A loop methionine, close in sequence to a pair of cysteines, is the hydrophobic landmark of this site on a RING-type domain-containing protein from Leotiomycetes. The binder is a 112-residue nanobody. All structures here are modeled, and all effects on binding are estimates untested by experiment.

Target sequence: MEFILRCNALKCRKELKDHAVVTTCSHVFCIECANQSQLSTSLRENRRTTCPACDMHLPNPDDVVVTNLNPSEDYKTSVLSGLNPSVIMECAGRALSFWAYQTTQEMFVPEV

Starting binder: EVQLVESGGGLVQAGGSLRLSCVASGISLKDSAVAWYRQPPGNERDWVATIKYERTTYADSVKGRFTVSRDNAKNTLYLQMNSLEPEDTATYYCWDSFYKIWGQGTLVTVSS

Predicted starting complex, target first:
């Protein structure tokens, strides 16, 4: 079973492999589309950056994050070590909600 | 049916306070980014505040005066507005990023 993540820009929709730009509104873009929309740039004038997929206002640096989609085994060990079970469960829950939304945006057929 | 309903608007004198509510039905607000926007008479709709989980962000013009919060048990978004100014006069809307829906709006008029 494989889940495919695609750029949420309607004219792009390419499969995302190594990195993606993720927004607070749970949208995702390839680096090229994010740059064209100035999501990853330091040029955030008057905090008026908006999400190209839904027009949500993204005023803060934390509203847009570049994410490595294939983290190394060492990296995964490093960031997960020391997390207590309640934090792990919350992180998993938030991750699953993100994928549920992304799947719905793609007119999803669930993997059962 | 899926909807967002704002309430709590009204006429208030400058320096006063109001608390707006946005009740969601047919959908859950728990995992989405939810926002308040406002549309001053004859102007574009402007972003006011966003909440996702425990993270809140505010437009510079309202920071320190407005507080957004959420009650997941009541599926309700709140906007506490203090130290109101005439330029805060607008129709206030809530918006949910997961479902991309707007409420009907509630009018706030701040008199000098």

Numbering runs sequentially along each chain, without an antibody scheme. Binder Ala33, Thr50 and Trp95 initially surround that methionine, target Met56. Nearby, the target presents polar Thr24 and Ser26, acidic Asp62 and Asp63, and a helix bearing Arg94, Ser97 and Tyr101.

## Trial 1: K52N and Y53N

The K52N/Y53N form is predicted to grip the target far less tightly. In CDR2 of the parent sequence, Lys52 lies against target Thr24 and hydrogen-bonds to its backbone and to Ser26, while binder Tyr53 rests on target Arg94. The variant has no reliable placement. Asparagine may be too short for either role, but the mutations cannot be separated here.

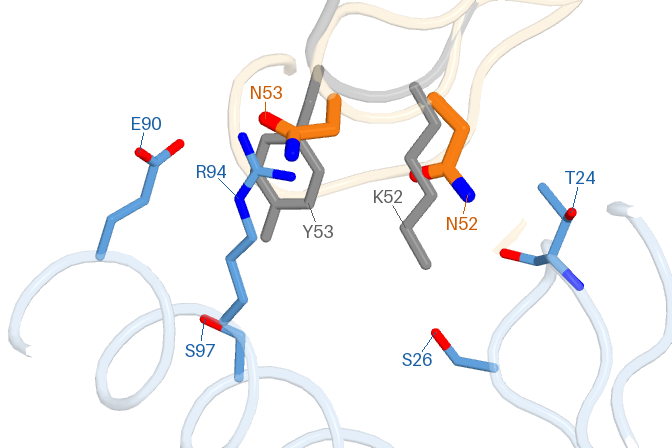
K52N and Y53N overlaid on the parent pose, with old side chains gray, new ones orange, and target residues including Thr24, Ser26 and Arg94 blue. These views use one predicted model apiece and draw its polar contacts as dashes; the text goes by what most predictions agree on, which may be fewer bonds.

## Trial 2: E54Q and R55I

The computed outcome of E54Q with R55I is a large loss of binding. Binder Glu54 forms a salt bridge with target Arg94, though close to the like-charged Glu90, and binder Arg55 pairs with target Asp63. The variant cannot be confidently positioned; losing these charge pairs plausibly outweighs any relief of repulsion.

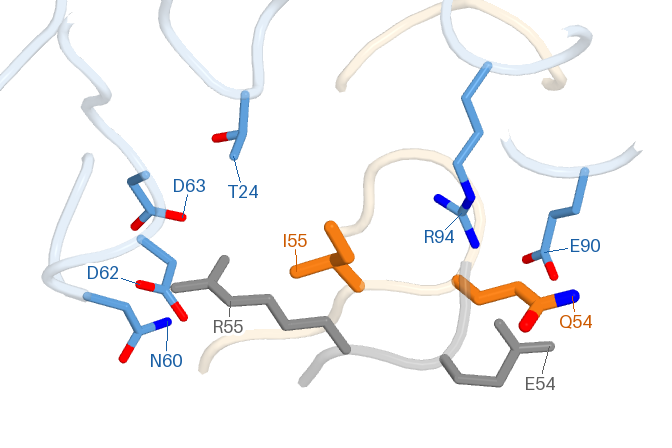
E54Q and R55I beside target Asp62, Asp63, Glu90 and Arg94.

## Trial 3: K52E

The K52E variant is expected to bind far worse, and no dependable complex emerges. Lysine donates hydrogen bonds at target Thr24 and Ser26, whereas a glutamate carboxylate can only accept them. That mismatch with a backbone oxygen may explain why this mutation alone costs so much.

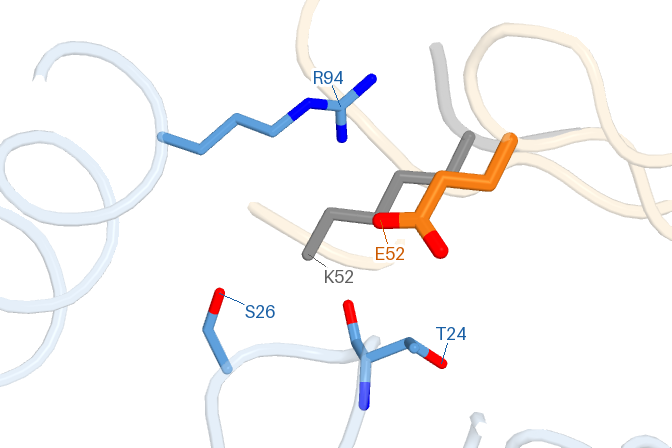
K52E near target Thr24, Ser26 and Arg94.

## Trial 4: Y53M and R55L

With Y53M and R55L, the modeled complex seems much more loosely bound, and its geometry is uncertain. Methionine lacks the flat ring that lay against target Arg94, and leucine offers no charge to target Asp63. Hydrophobic bulk apparently cannot replace at least one of these features.

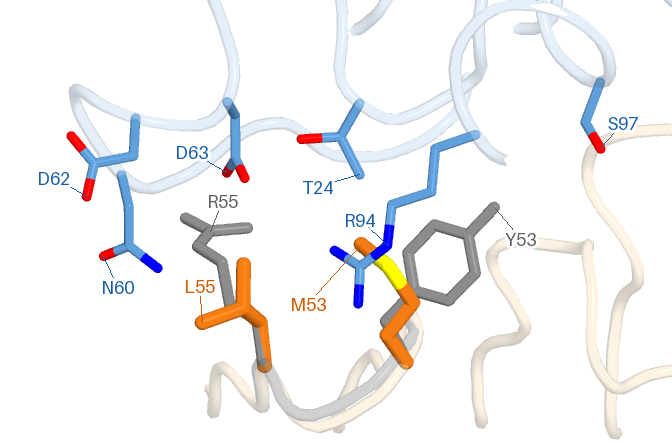
Y53M and R55L overlaid on the parent pose near target Asp62, Asp63 and Arg94.

## Trial 5: S32N and K52Q

Built from the parent sequence, the S32N/K52Q variant is predicted to be much the weaker binder. Binder Ser32 has no consistent target contact, so suspicion falls on shortening and neutralizing Lys52 opposite target Thr24 and Ser26. Without a trustworthy pose, however, an effect of Asn32 on the shape of CDR1 remains possible.

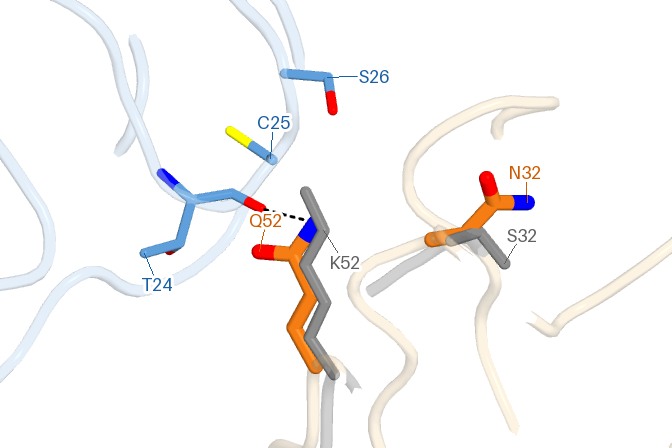
S32N and K52Q with target Thr24, Cys25 and Ser26.

## Trial 6: T50L and K100T

The T50L/K100T form has a far weaker predicted grip. Binder Thr50 touches target Met56, and Lys100 in CDR3 lies against target Cys54. Leucine might crowd the methionine, or threonine might fall short of the cysteine, but the variant's placement is too uncertain to tell.

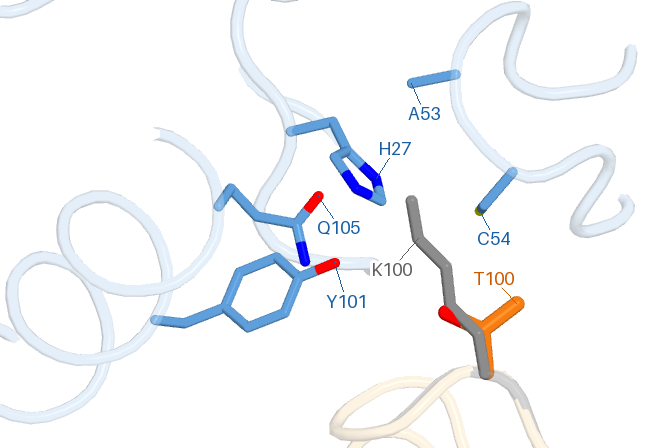
K100T overlaid on the parent pose near target Ala53, Cys54 and Tyr101.

## Trial 7: Y53D and F98S

Y53D with F98S brings a large computed loss of binding. Binder Tyr53 covers target Arg94, while binder Phe98 sits against target Ser26 and Tyr101. Exchanging these rings for small polar groups presumably strips away packing surface, and no convincing arrangement remains.

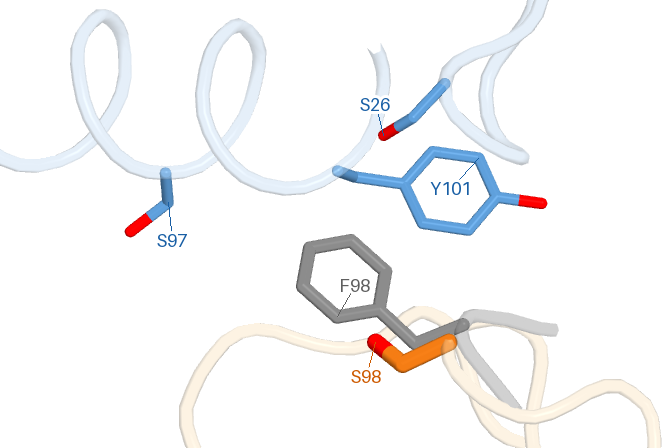
F98S overlaid on the parent pose beside target Ser26, Ser97 and Tyr101.

## Trial 8: W95F

The W95F variant is expected to bind the target better. In CDR3, phenylalanine meets target Cys54 and Met56 just as tryptophan did, so the contacts alone do not explain the gain. The smaller ring may fit more comfortably against these sulfur-containing side chains. W95F joins the parent sequence.

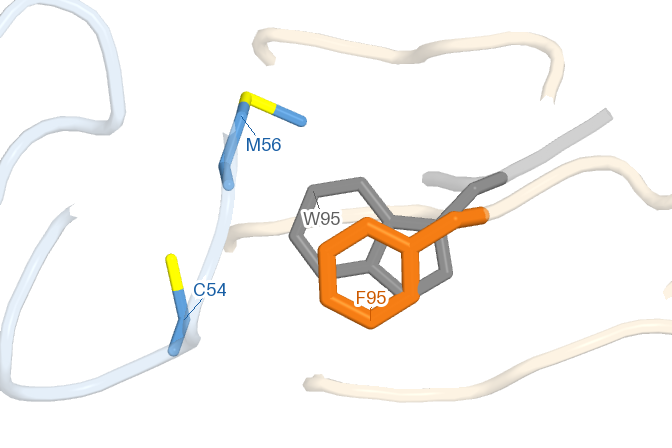
W95F against target Cys54 and Met56.

## Trial 9: Y53M and F95P

With Y53M and F95P, the complex is modeled as far looser, without a settled orientation. The mutations remove the rings facing target Arg94 and the Cys54/Met56 patch, and proline may also distort the base of CDR3. Y53M again comes with a partner, so its own cost is unknown.

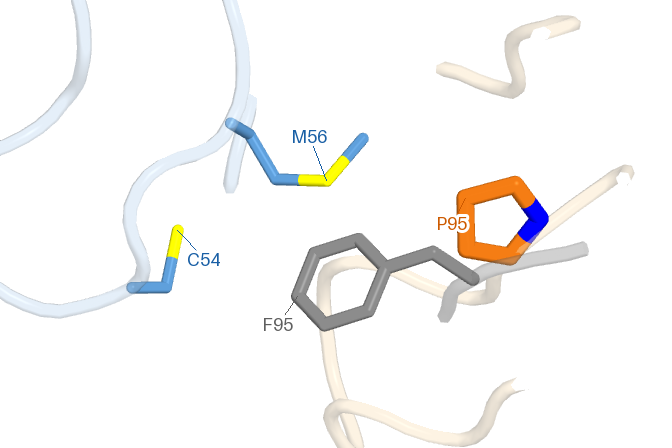
F95P beside target Cys54 and Met56.

## Trial 10: Y58R and S97D

Compared with the parent sequence, Y58R/S97D is predicted to be a much weaker binder. Binder Tyr58 makes a backbone hydrogen bond with target Arg47, and binder Ser97 nestles against target Cys25 and Met56. The variant yields no credible pose. Arginine could repel Arg47, and aspartate could bury a charge against a largely nonpolar surface.

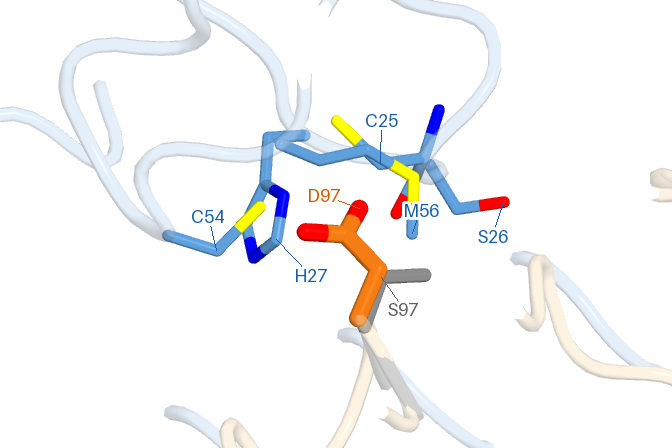
S97D overlaid on the parent pose near target Cys25, Cys54 and Met56.

## Trial 11: Y53V

The Y53V form is computed to hold the target far less tightly, and it cannot be placed reliably. This trial isolates binder Tyr53. Valine is hydrophobic but short and branched, which suggests that target Arg94 needs the reach and flat face of the ring.

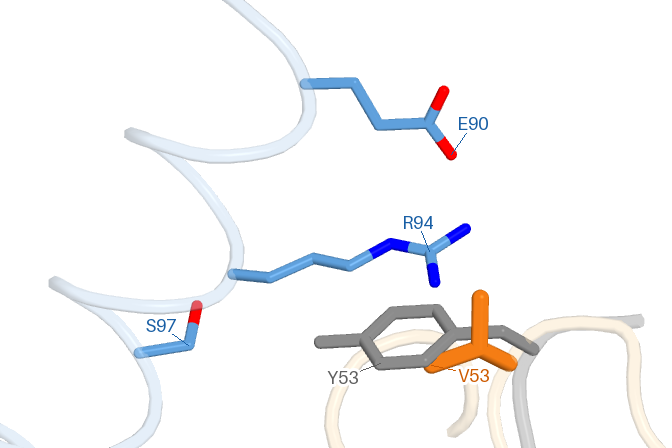
Y53V overlaid on the parent pose with target Glu90, Arg94 and Ser97.

## Trial 12: K52Q

The predicted outcome of K52Q is a loss of binding. Glutamine keeps the hydrogen bond to the backbone of target Thr24 but gives up the packing there and the bond to Ser26. Binder Ala33 also leaves target Thr24 and Met56, while binder Ala35 reaches Met56, suggesting a shifted fit. A neutral donor seems only a partial substitute for lysine. The loss is milder than in trial 5, which included S32N and lacked W95F.

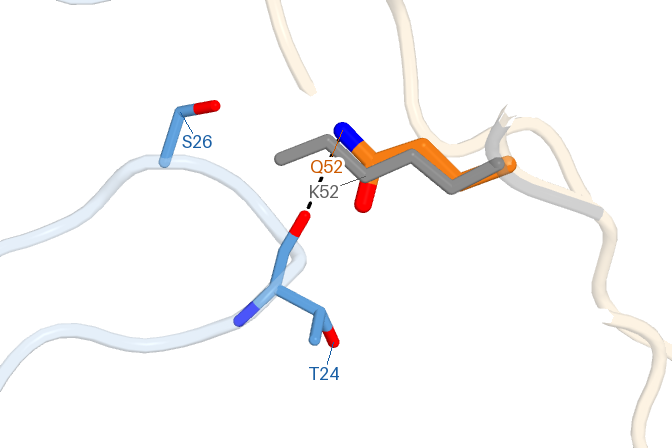
K52Q beside target Thr24 and Ser26.

## Trial 13: K52E and E54D

The K52E/E54D variant is expected to bind far worse, with no well-defined complex. Binder Glu54 has no persistent target contact in the current parent sequence. Reversing the charge facing target Thr24 and Ser26 was enough for a large loss in trial 3 and probably dominates here too.

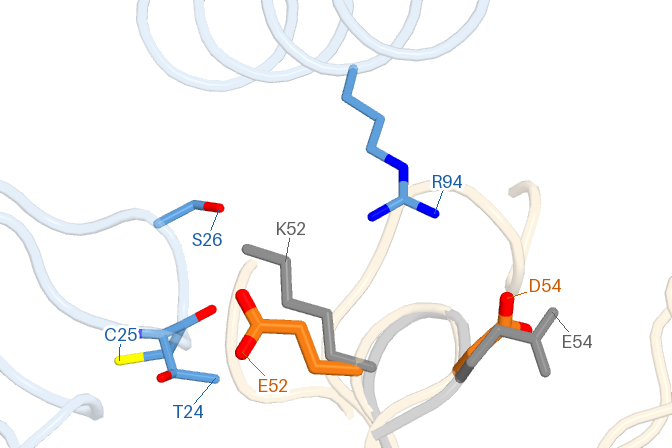
K52E and E54D overlaid on the parent pose near target Thr24, Ser26 and Arg94.

## Trial 14: Y53S and A59G

With Y53S and A59G, the modeled complex seems much looser and its arrangement is unresolved. Binder Ala59 does not regularly touch the target, so removing the ring from target Arg94 is the likelier cause, consistent with Y53V. Glycine could also add unhelpful flexibility.

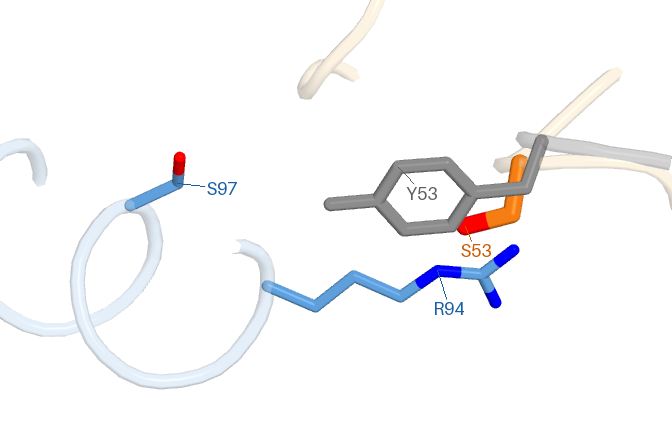
Y53S overlaid on the parent pose beside target Arg94 and Ser97.

## Trial 15: T56K and T57S

Built from the parent sequence, the T56K/T57S variant is predicted to be the stronger binder. Binder Thr57 only grazes target Pro59 and Asn60, whereas Ser57 hydrogen-bonds to Asn60, perhaps because losing the methyl group frees the hydroxyl to turn. Binder position 56 makes no lasting contact before or after, though lysine might complement the acidic loop from a distance. Neither mutation is tested alone, and both are carried forward.

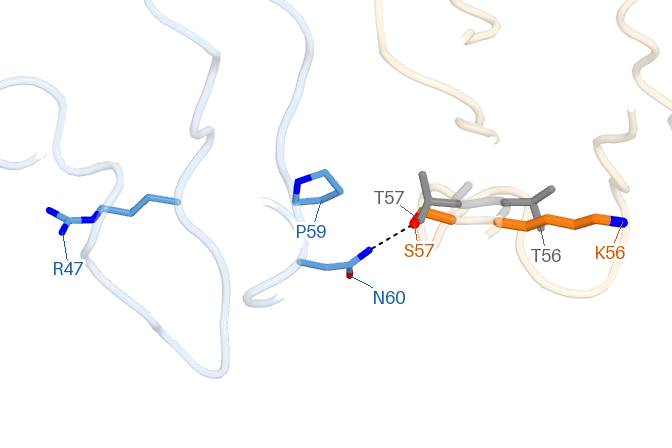
T56K and T57S with target Arg47, Pro59 and Asn60.

## Trial 16: S28T and F98R

The S28T/F98R form is predicted to grip the target more tightly. Binder Arg98 preserves the packing against target Ser26 and Tyr101 and the backbone hydrogen bond with Tyr101, and adds hydrogen bonds to target Ser26 and Ser97. Its long stem and polar tip appear to suit this mixed surface. Elsewhere, binder Phe95 regains a contact with target Cys54 that had lapsed, and binder Ala33 loses target Thr24.

Binder position 28 has no stable contact in either form, making F98R the likelier contributor, although it is not isolated. Both mutations enter the parent sequence.

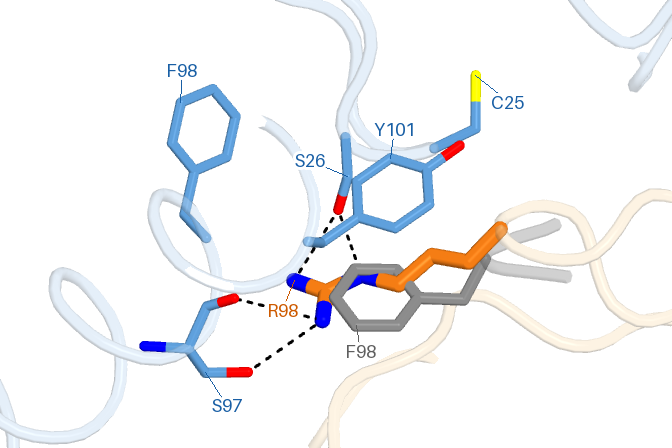
F98R among target Ser26, Ser97 and Tyr101.

## Trial 17: R55Q and R98G

The computed outcome of R55Q with R98G is a large loss of binding. Binder Arg55 now forms salt bridges with target Asp62 and Asp63, and glutamine finds no steady partner in their place. Gly98 offers only backbone hydrogen bonds, with target Tyr101 and Gln105, and binder Phe95 slips off target Cys54. Either missing arginine could account for much of the loss.

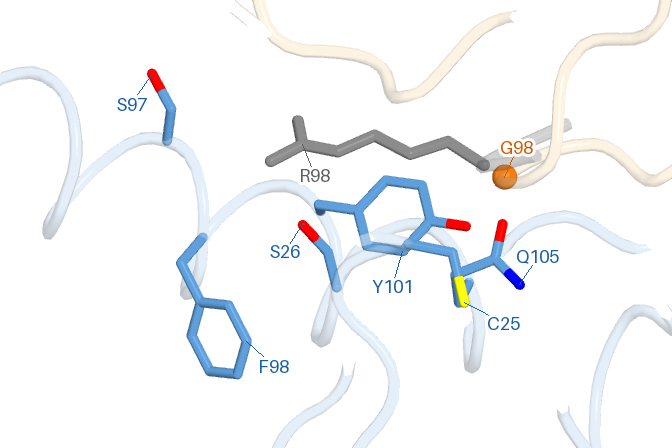
R98G near target Ser26, Ser97, Tyr101 and Gln105.

## What the predictions favor

The best design comes from trial 16 and carries S28T, T56K, T57S, W95F and F98R. It is predicted to bind far better than the starting binder, with moderate confidence in the modeled interface.

Final binder: EVQLVESGGGLVQAGGSLRLSCVASGITLKDSAVAWYRQPPGNERDWVATIKYERKSYADSVKGRFTVSRDNAKNTLYLQMNSLEPEDTATYYCFDSRYKIWGQGTLVTVSS

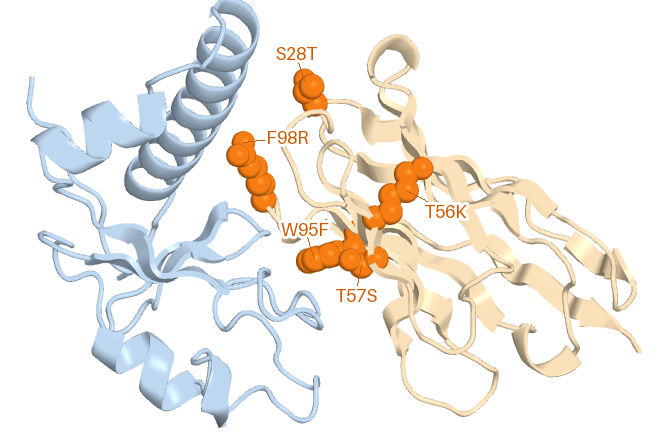
The final complex, with the target pale blue, the binder pale orange and the mutated side chains as orange spheres.

The predictions most clearly favor keeping binder Lys52, a long, positive donor for target Thr24 and Ser26, and binder Tyr53, an aromatic face for target Arg94. Single mutations support both. Paired mutations suggest keeping Arg55 for the target's Asp62 and Asp63, a small hydroxyl at binder position 57 for target Asn60, and arginine at binder position 98 to span target Ser26, Ser97 and Tyr101.

Around target Cys25, Cys54 and Met56, the models prefer phenylalanine to tryptophan at binder position 95, accompanied by the binder's small Ala33 and Ser97 and its long Lys100. Binder Asp31 hydrogen-bonds to target Ser97, and framework Tyr37 and Trp47 meet the loop at target His57, but no trial tests those positions.

The changes to avoid in the binder are acidic or shorter residues at 52 and loss of the ring at 53. On the weaker evidence of paired mutations, the predictions also disfavor neutralizing 55, proline at 95, aspartate at 97, arginine at 58, very small residues at 98, and T50L combined with K100T.